The target is a type III secretion system chaperone from Gammaproteobacteria.

Target sequence: MDIYKKILAELAVEQLSFDENQVCCFKVHSAASPEGPPYVVNIVGNTVLQELAISVTTTVPIPSQVPKSFFSLFAEYAMGPLRGEPGIGIFAGTEQASVFTTVRLVDYRSGLIQETLAELLEKAHEWDELLLGNDATGQEQETTPTTQSFSSSNIRV

Starting binder sequence: SQYEIDMKKIFAKLKKIILEFIEEVANDDSLDEDEKELQKSQLRQLLQRLYDHFQNAIQQHKDAGGGTPVSDNIVSLSLMKEFFQIVMDHYNQ

Predicted structure:
């Protein structure tokens, strides 16, 4: 019955719970980088709006200086919620990006949270790859074509 | 130059995004008029500072005869956080 219990059962992660503030926080390793640091996942219930806010925080910090093209790209993705798409932001008090989305509880169905989380994890991994390929030089960064060219393609506009 | 064309393209994209977000703030009925004006003013001031950053980079490129130092292609994380804090504050209101 309880929608939060259904969500926890769907996640099938040991010992998950929503706390008194309706927050469920846990770590997940990326399938693309299983030996890398885990991604922090937050699921926050909003009982007033009957929504879930789901976020995945990147593992690579944003450098103190970034290319102008990176800022433009980040800004583009930050506007995603205005189009009903996932957004990106910077987690308060950190230097790390978080990809996030909101799910209405009335739209809940079996598998929805897993599908949403898989999408956010993929996006967080893509942002980590961009951050690893990004250096202080920005648009002049093609020093290792194999690794840098894939992760920096959107930055070189 | 191609550098100048590229910088103008990047700035034009950022300007469009920021102006669209200013319009979202202006149309948000959950904000009172004082809060709307504060957020719009912050965003316009940010846009002006971004313009100055891009124009300075273009001018330094011209002054160096087309050999632009890498540092001219960057912005500080602090400036970036300023914009995104306003965006996140709006989404959470």
């Amino acid at each position: 019955m309880d929608i939060y219990k259904k969500i926890l059962a769907e996640l099938a992660v040991e010992q998950l719970s929503f706390d008194e503030n309706q927050v469920c926080c846990f770590k997940v390793h990326s399938a693309a980088s299983p030996e890398g640091p885990p991604y922090v996942v937050n699921i926050v219930g909003n009982t007033v709006l009957q929504e879930l806010a789901i976020s995945v925080t990147t593992t690579v910090p944003i450098p103190s200086q970034v290319p102008k093209s990176f800022f433009s790209l980040f800004a583009e993705y930050a506007m995603g919620p205005l189009r009903g798409e996932p957004g990106i932001g910077i987690f308060a008090g950190t230097e790390q990006a978080s990809v996030f989305t909101t799910v209405r509880l009335v739209d809940y169905r079996s598998g929805l949270i897993q599908e949403t989380l898989a999408e956010l994890l993929e996006k967080a991994h893509e942002w980590d790859e961009l951050l690893l390929g990004n250096d202080a030089t920005g648009q002049e960064q093609e020093t290792t074509p194999t690794t840098q060219s894939f992760s920096s393609s959107n930055i070189r506009v | 130059s191609q550098y100048e064309i590229d910088m103008k393209k990047i700035f034009a994209k950022l300007k469009k995004i920021i102006l669209e977000f200013i319009e979202e703030v202006a149309n948000d009925d959950s904000l009172d008029e004082d809060e709307k004006e504060l957020q719009k003013s912050q965003l316009r001031q940010l846009l002006q500072r971004l313009y100055d950053h891009f124009q300075n980079a273009i001018q330094q490129h011209k002054d160096a005869g087309g050999g632009t130092p890498v540092s001219d292609n960057i912005v500080s994380l602090s400036l970036m956080k300023e914009f995104f804090q306003i965006v996140m504050d709006h989404y959470n209101q």

All structures, and every verdict on whether a mutation strengthens, weakens or preserves binding, are computed rather than measured.

## Mutant 1: N73->L

In the starting binder, the first template, N73 makes a backbone-to-backbone hydrogen bond with target K68. Relative to the template, N73->L is predicted to strongly disfavor complex formation. The mutant cannot be placed reliably on the target, so its contacts are unknown. Asparagine's short polar side chain may support the local backbone shape in a way leucine cannot.

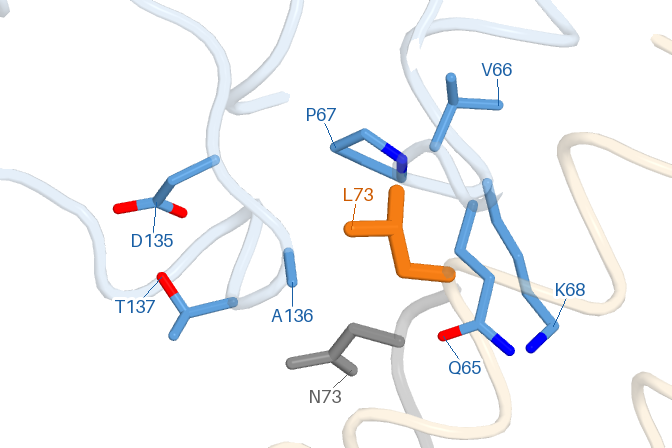
N73->L laid onto the template's pose, with the old side chain gray, the new one orange and target residues, including V66, P67 and K68, blue. Dashes in these pictures mark polar contacts in a single prediction; only those that persist from model to model count as bonds in the text.

## Mutant 2: L77->Y

Binder L77, in helix 4, rests against target I62, S64 and E95 and pairs its backbone with that of S64. With L77->Y, predicted affinity falls sharply. Tyrosine still touches I62 and S64 and hydrogen-bonds to E95, but the binder moves, losing backbone bonds to target S64 and K68. The ring is probably too large for this site.

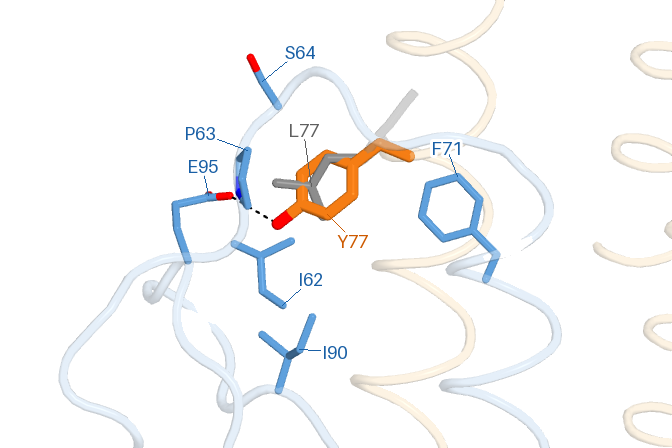
L77->Y with target I62, S64, F71 and E95.

## Mutant 3: N73->Y

N73->Y puts an aromatic ring where the binder's backbone bonds to target K68. When it is introduced into the template, modelled binding is greatly weakened. No dependable pose emerges to explain this, though a bulky side chain may distort this stretch of the binder.

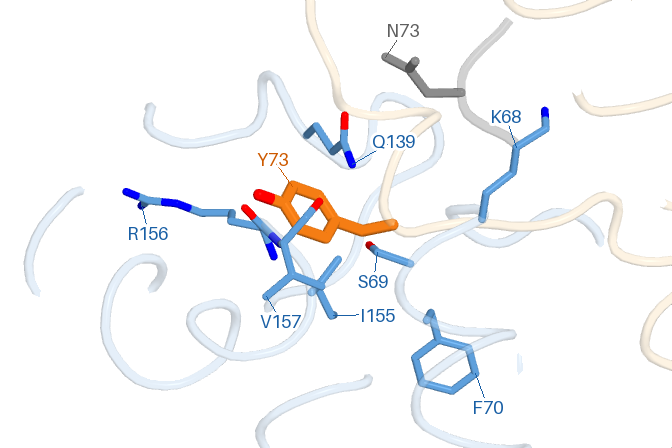
N73->Y laid onto the template's pose, near target K68, S69 and F70.

## Mutant 4: F84->M

Binder F84, in helix 4, lies against target F71, F74, A75 and A78. Compared with the template, F84->M is predicted to disfavor complex formation. Methionine keeps F74 but otherwise meets target strand residues I88, G89 and I90, and the binder shifts, giving up some contacts with target K68, S69 and S72. The flexible chain may seat the helix less firmly.

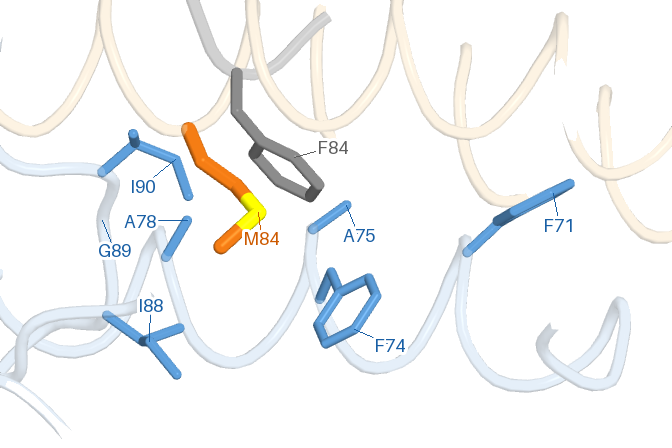
F84->M among target F71, F74, A75, A78 and I88 to I90.

## Mutant 5: F54->I

Binder F54, in helix 2, touches target K68. After F54->I, affinity is expected to drop steeply. Isoleucine makes no lasting contact with the target, and binder L50 loses target F71. A shorter, branched side chain apparently cannot span the gap that the ring fills.

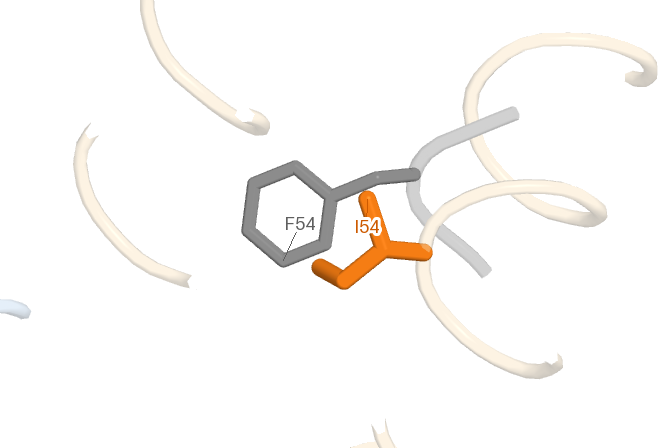
F54->I with the old binder laid onto the new pose and no target residue near enough to draw.

## Mutant 6: L14->T

Binder L14, in helix 1, contacts target F71 and S72. Introducing L14->T weakens computed binding. Threonine keeps F71 and hydrogen-bonds to S72, but elsewhere binder K81 loses its salt bridge to target E95, and binder Y91 its hydrogen bond to target A78. The new polar bond probably does not repay the loss of hydrophobic bulk.

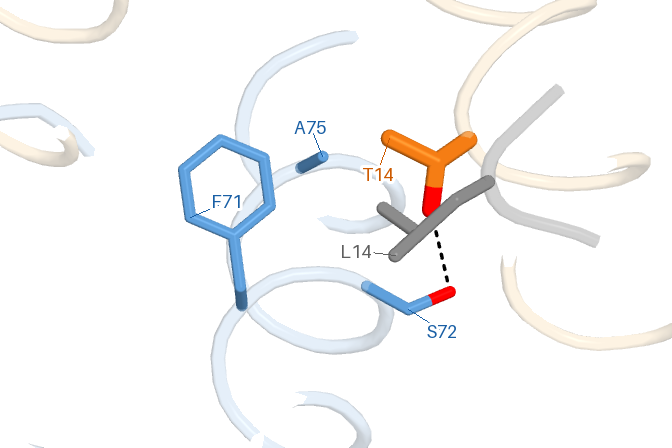
L14->T beside target F71, S72 and A75.

## Mutant 7: F54->W

F54->W enlarges the binder ring that leans on target K68. Relative to the template, it is predicted to favor complex formation, and this mutant becomes the template. Tryptophan still touches K68 and finds no new partner, so the contacts alone do not explain the gain. Taken with the isoleucine result, it suggests that a broad aromatic face suits this spot, perhaps by covering the lysine's hydrocarbon stem.

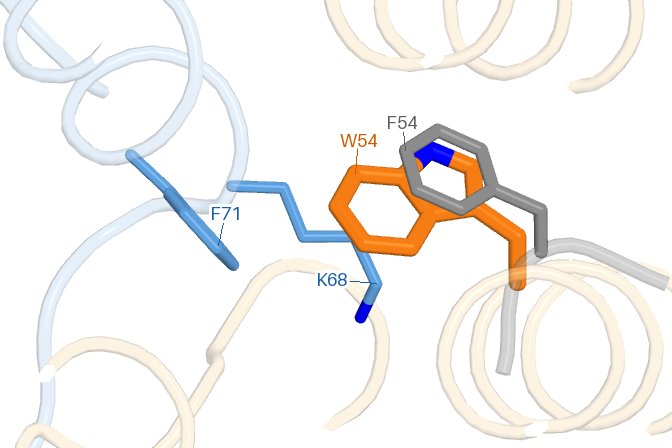
F54->W with target K68 and F71.

## Mutant 8: N73->Q

N73->Q adds one carbon to the binder amide whose backbone pairs with target K68. With this mutation, predicted affinity decreases greatly. The backbone bond survives, but the pose changes, with binder I10 leaving target K68 and S69 for F71. Polarity alone seems insufficient at position 73, and length probably matters too.

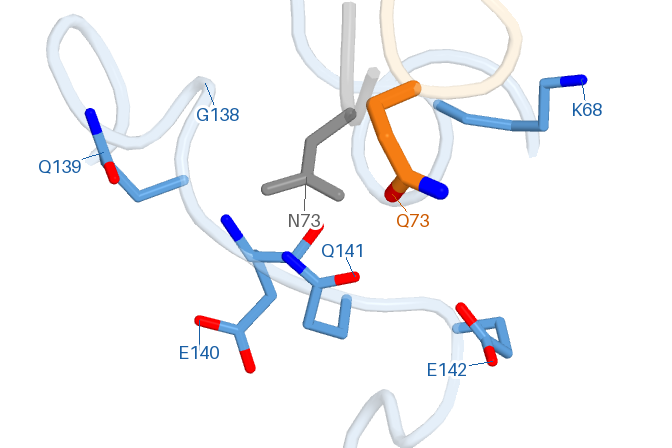
N73->Q with target K68 and G138 to E142.

## Mutant 9: F21->R

Binder F21, in helix 1, sits against target M79. When F21->R enters the template, modelled binding is greatly improved, and the mutation is carried forward alongside W54. Arginine lies on target L82 and the binder settles differently: its D6 forms a salt bridge with target K68, its M7 reaches target F71, and its I10 leaves K68 and S69. The benefit may come from this reseating of helix 1, since the arginine itself forms no salt bridge with the target.

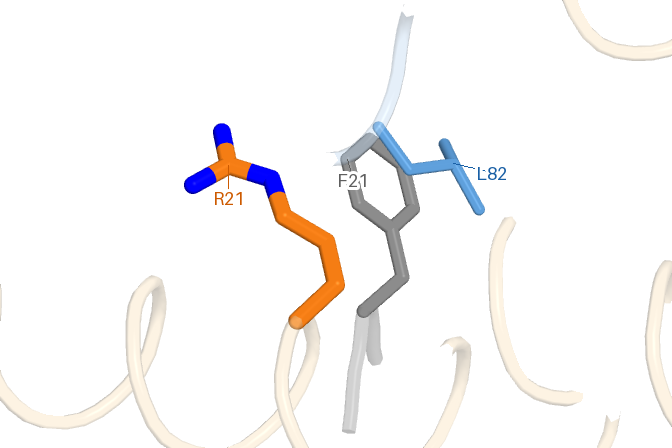
F21->R beside target L82, with the old binder laid onto the new pose.

## Mutant 10: I17->V

In the new template, binder I17 in helix 1 touches target M79 and L82. I17->V is predicted to leave complex formation essentially unaffected, and the template keeps isoleucine. Valine holds on to L82 and trades M79 for target R83, so a slightly smaller hydrophobic residue appears adequate.

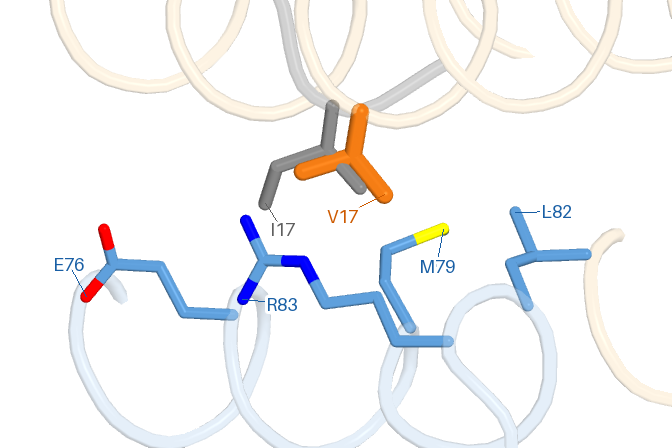
I17->V with target E76, M79, L82 and R83.

## Mutant 11: Y91->M

Binder Y91, late in helix 4, hydrogen-bonds to the backbone of target A78 and contacts P81, L82 and F100. With Y91->M, affinity is expected to stay put, and the mutation is not kept. Methionine retains only P81 and L82. New contacts from binder I18 to target M79 and from binder M80 to target I90 may make up the difference.

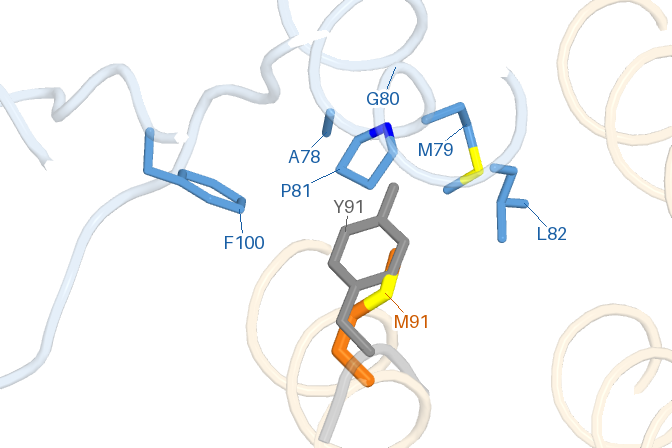
Y91->M with target A78, P81, L82 and F100.

## Mutant 12: N73->D

Binder N73 now rests against target K68 as well as bonding to its backbone. Introducing N73->D leaves computed binding essentially unchanged, so the template stands. Aspartate keeps the backbone bond only, with no salt bridge to the lysine. Unlike leucine, tyrosine and glutamine, it is both short and polar, which is probably what this position requires, although those three were tried on earlier templates.

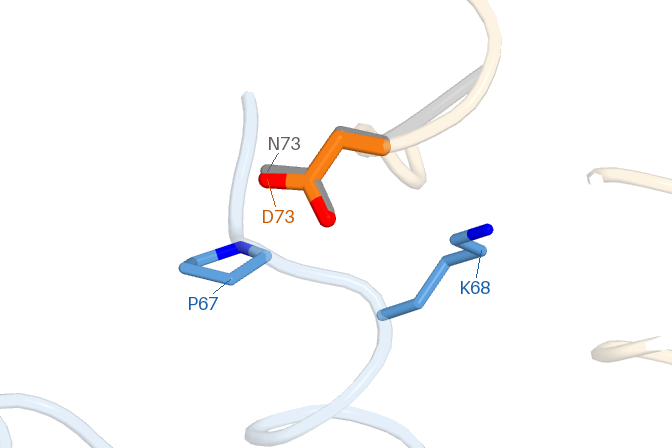
N73->D next to target P67 and K68.

## Mutant 13: F84->L

In the current pose, binder F84 touches target G89 and F100. Relative to the template, F84->L has little predicted effect on complex formation and is not adopted. Leucine contacts target F74, G89 and I90, so a ring seems dispensable. Its branched shape may fill the site better than methionine's, but the two were tested on different templates.

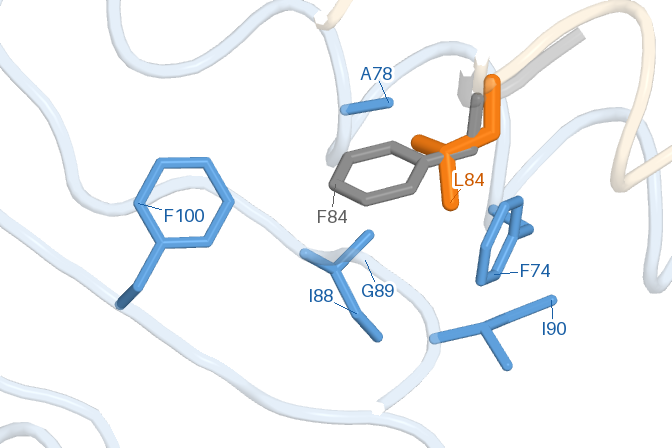
F84->L among target F74, G89, I90 and F100.

## Mutant 14: I18->Y

Binder I18, in helix 1, only grazes target L82. After I18->Y, predicted affinity holds about level, and the template is unchanged. Tyrosine finds no stable partner on the target, which suggests that this position lies at the rim, with room for a larger residue but little to gain.

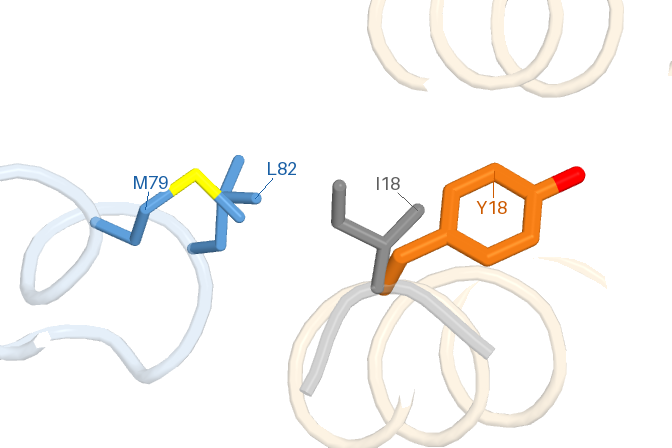
I18->Y near target M79 and L82.

## Mutant 15: S76->D

Binder S76, in the short strand, brushes target S64 and Q65. When S76->D is introduced, modelled binding stays much the same, and serine is retained. Aspartate gains a hydrogen bond to Q65, but such a bond may do little more than replace bonds to water.

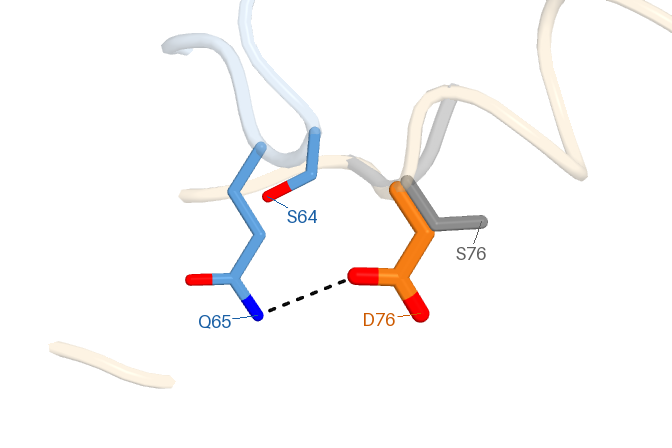
S76->D with target S64 and Q65.

## Mutant 16: Q2->W

Binder Q2, at the start of helix 1, has only a glancing contact with target K68. Relative to the template, Q2->W is predicted to strongly disfavor complex formation and is dropped. Tryptophan has no persistent target contact, and binder N73 no longer rests against K68. These small changes do not account for so large a loss.

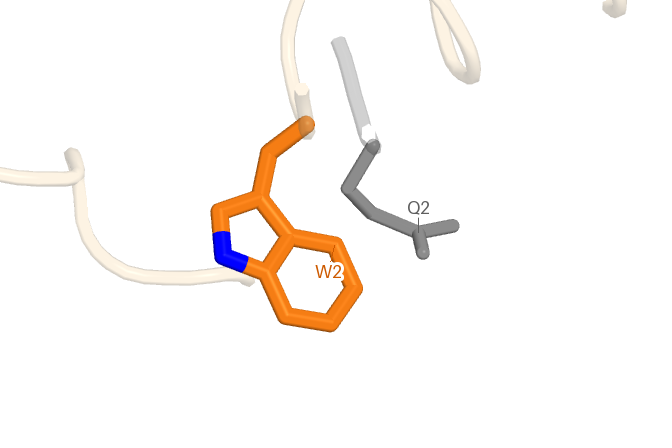
Q2->W with the old binder laid onto the new pose and no target residue within drawing range.

## What the target wants

The best design is F54->W + F21->R, predicted to bind far better than the start.

Final binder sequence: SQYEIDMKKIFAKLKKIILERIEEVANDDSLDEDEKELQKSQLRQLLQRLYDHWQNAIQQHKDAGGGTPVSDNIVSLSLMKEFFQIVMDHYNQ

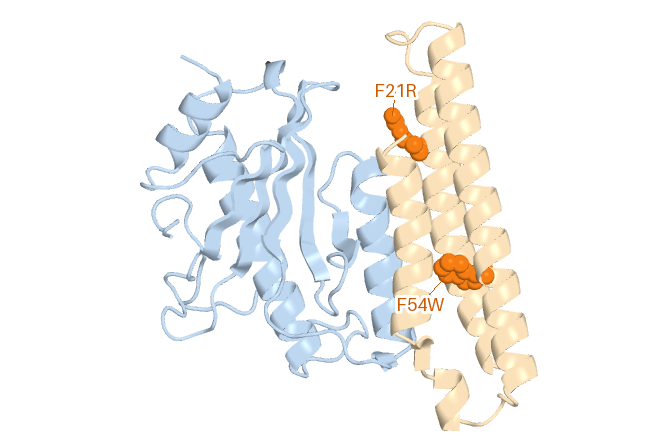
The final complex, with the target pale blue, the binder pale orange and binder R21 and W54 as orange spheres.

The predictions favor a binder that covers the target's hydrophobic helical face from F71 to L82. Binder M80, F83 and V87 do this from helix 4, joined by M7, L14 and I17 from helix 1. A large aromatic residue is preferred at binder position 54, where tryptophan ends up on target F71, and arginine is preferred to phenylalanine at 21, beside target L82. Binder D6 and K13 add salt bridges to target K68 and E76.

Alongside this face, binder N73, V75 and L77 make backbone hydrogen bonds to target K68, V66 and S64, respectively. Here the predictions favor a short polar residue, asparagine or aspartate, at 73, and leucine over tyrosine at 77.

In the binder, V17, Y18, D76, L84 and M91 are each tolerated without predicted gain. The predictions argue against longer or hydrophobic side chains at 73, isoleucine at 54, threonine at 14, methionine at 84 and tryptophan at 2.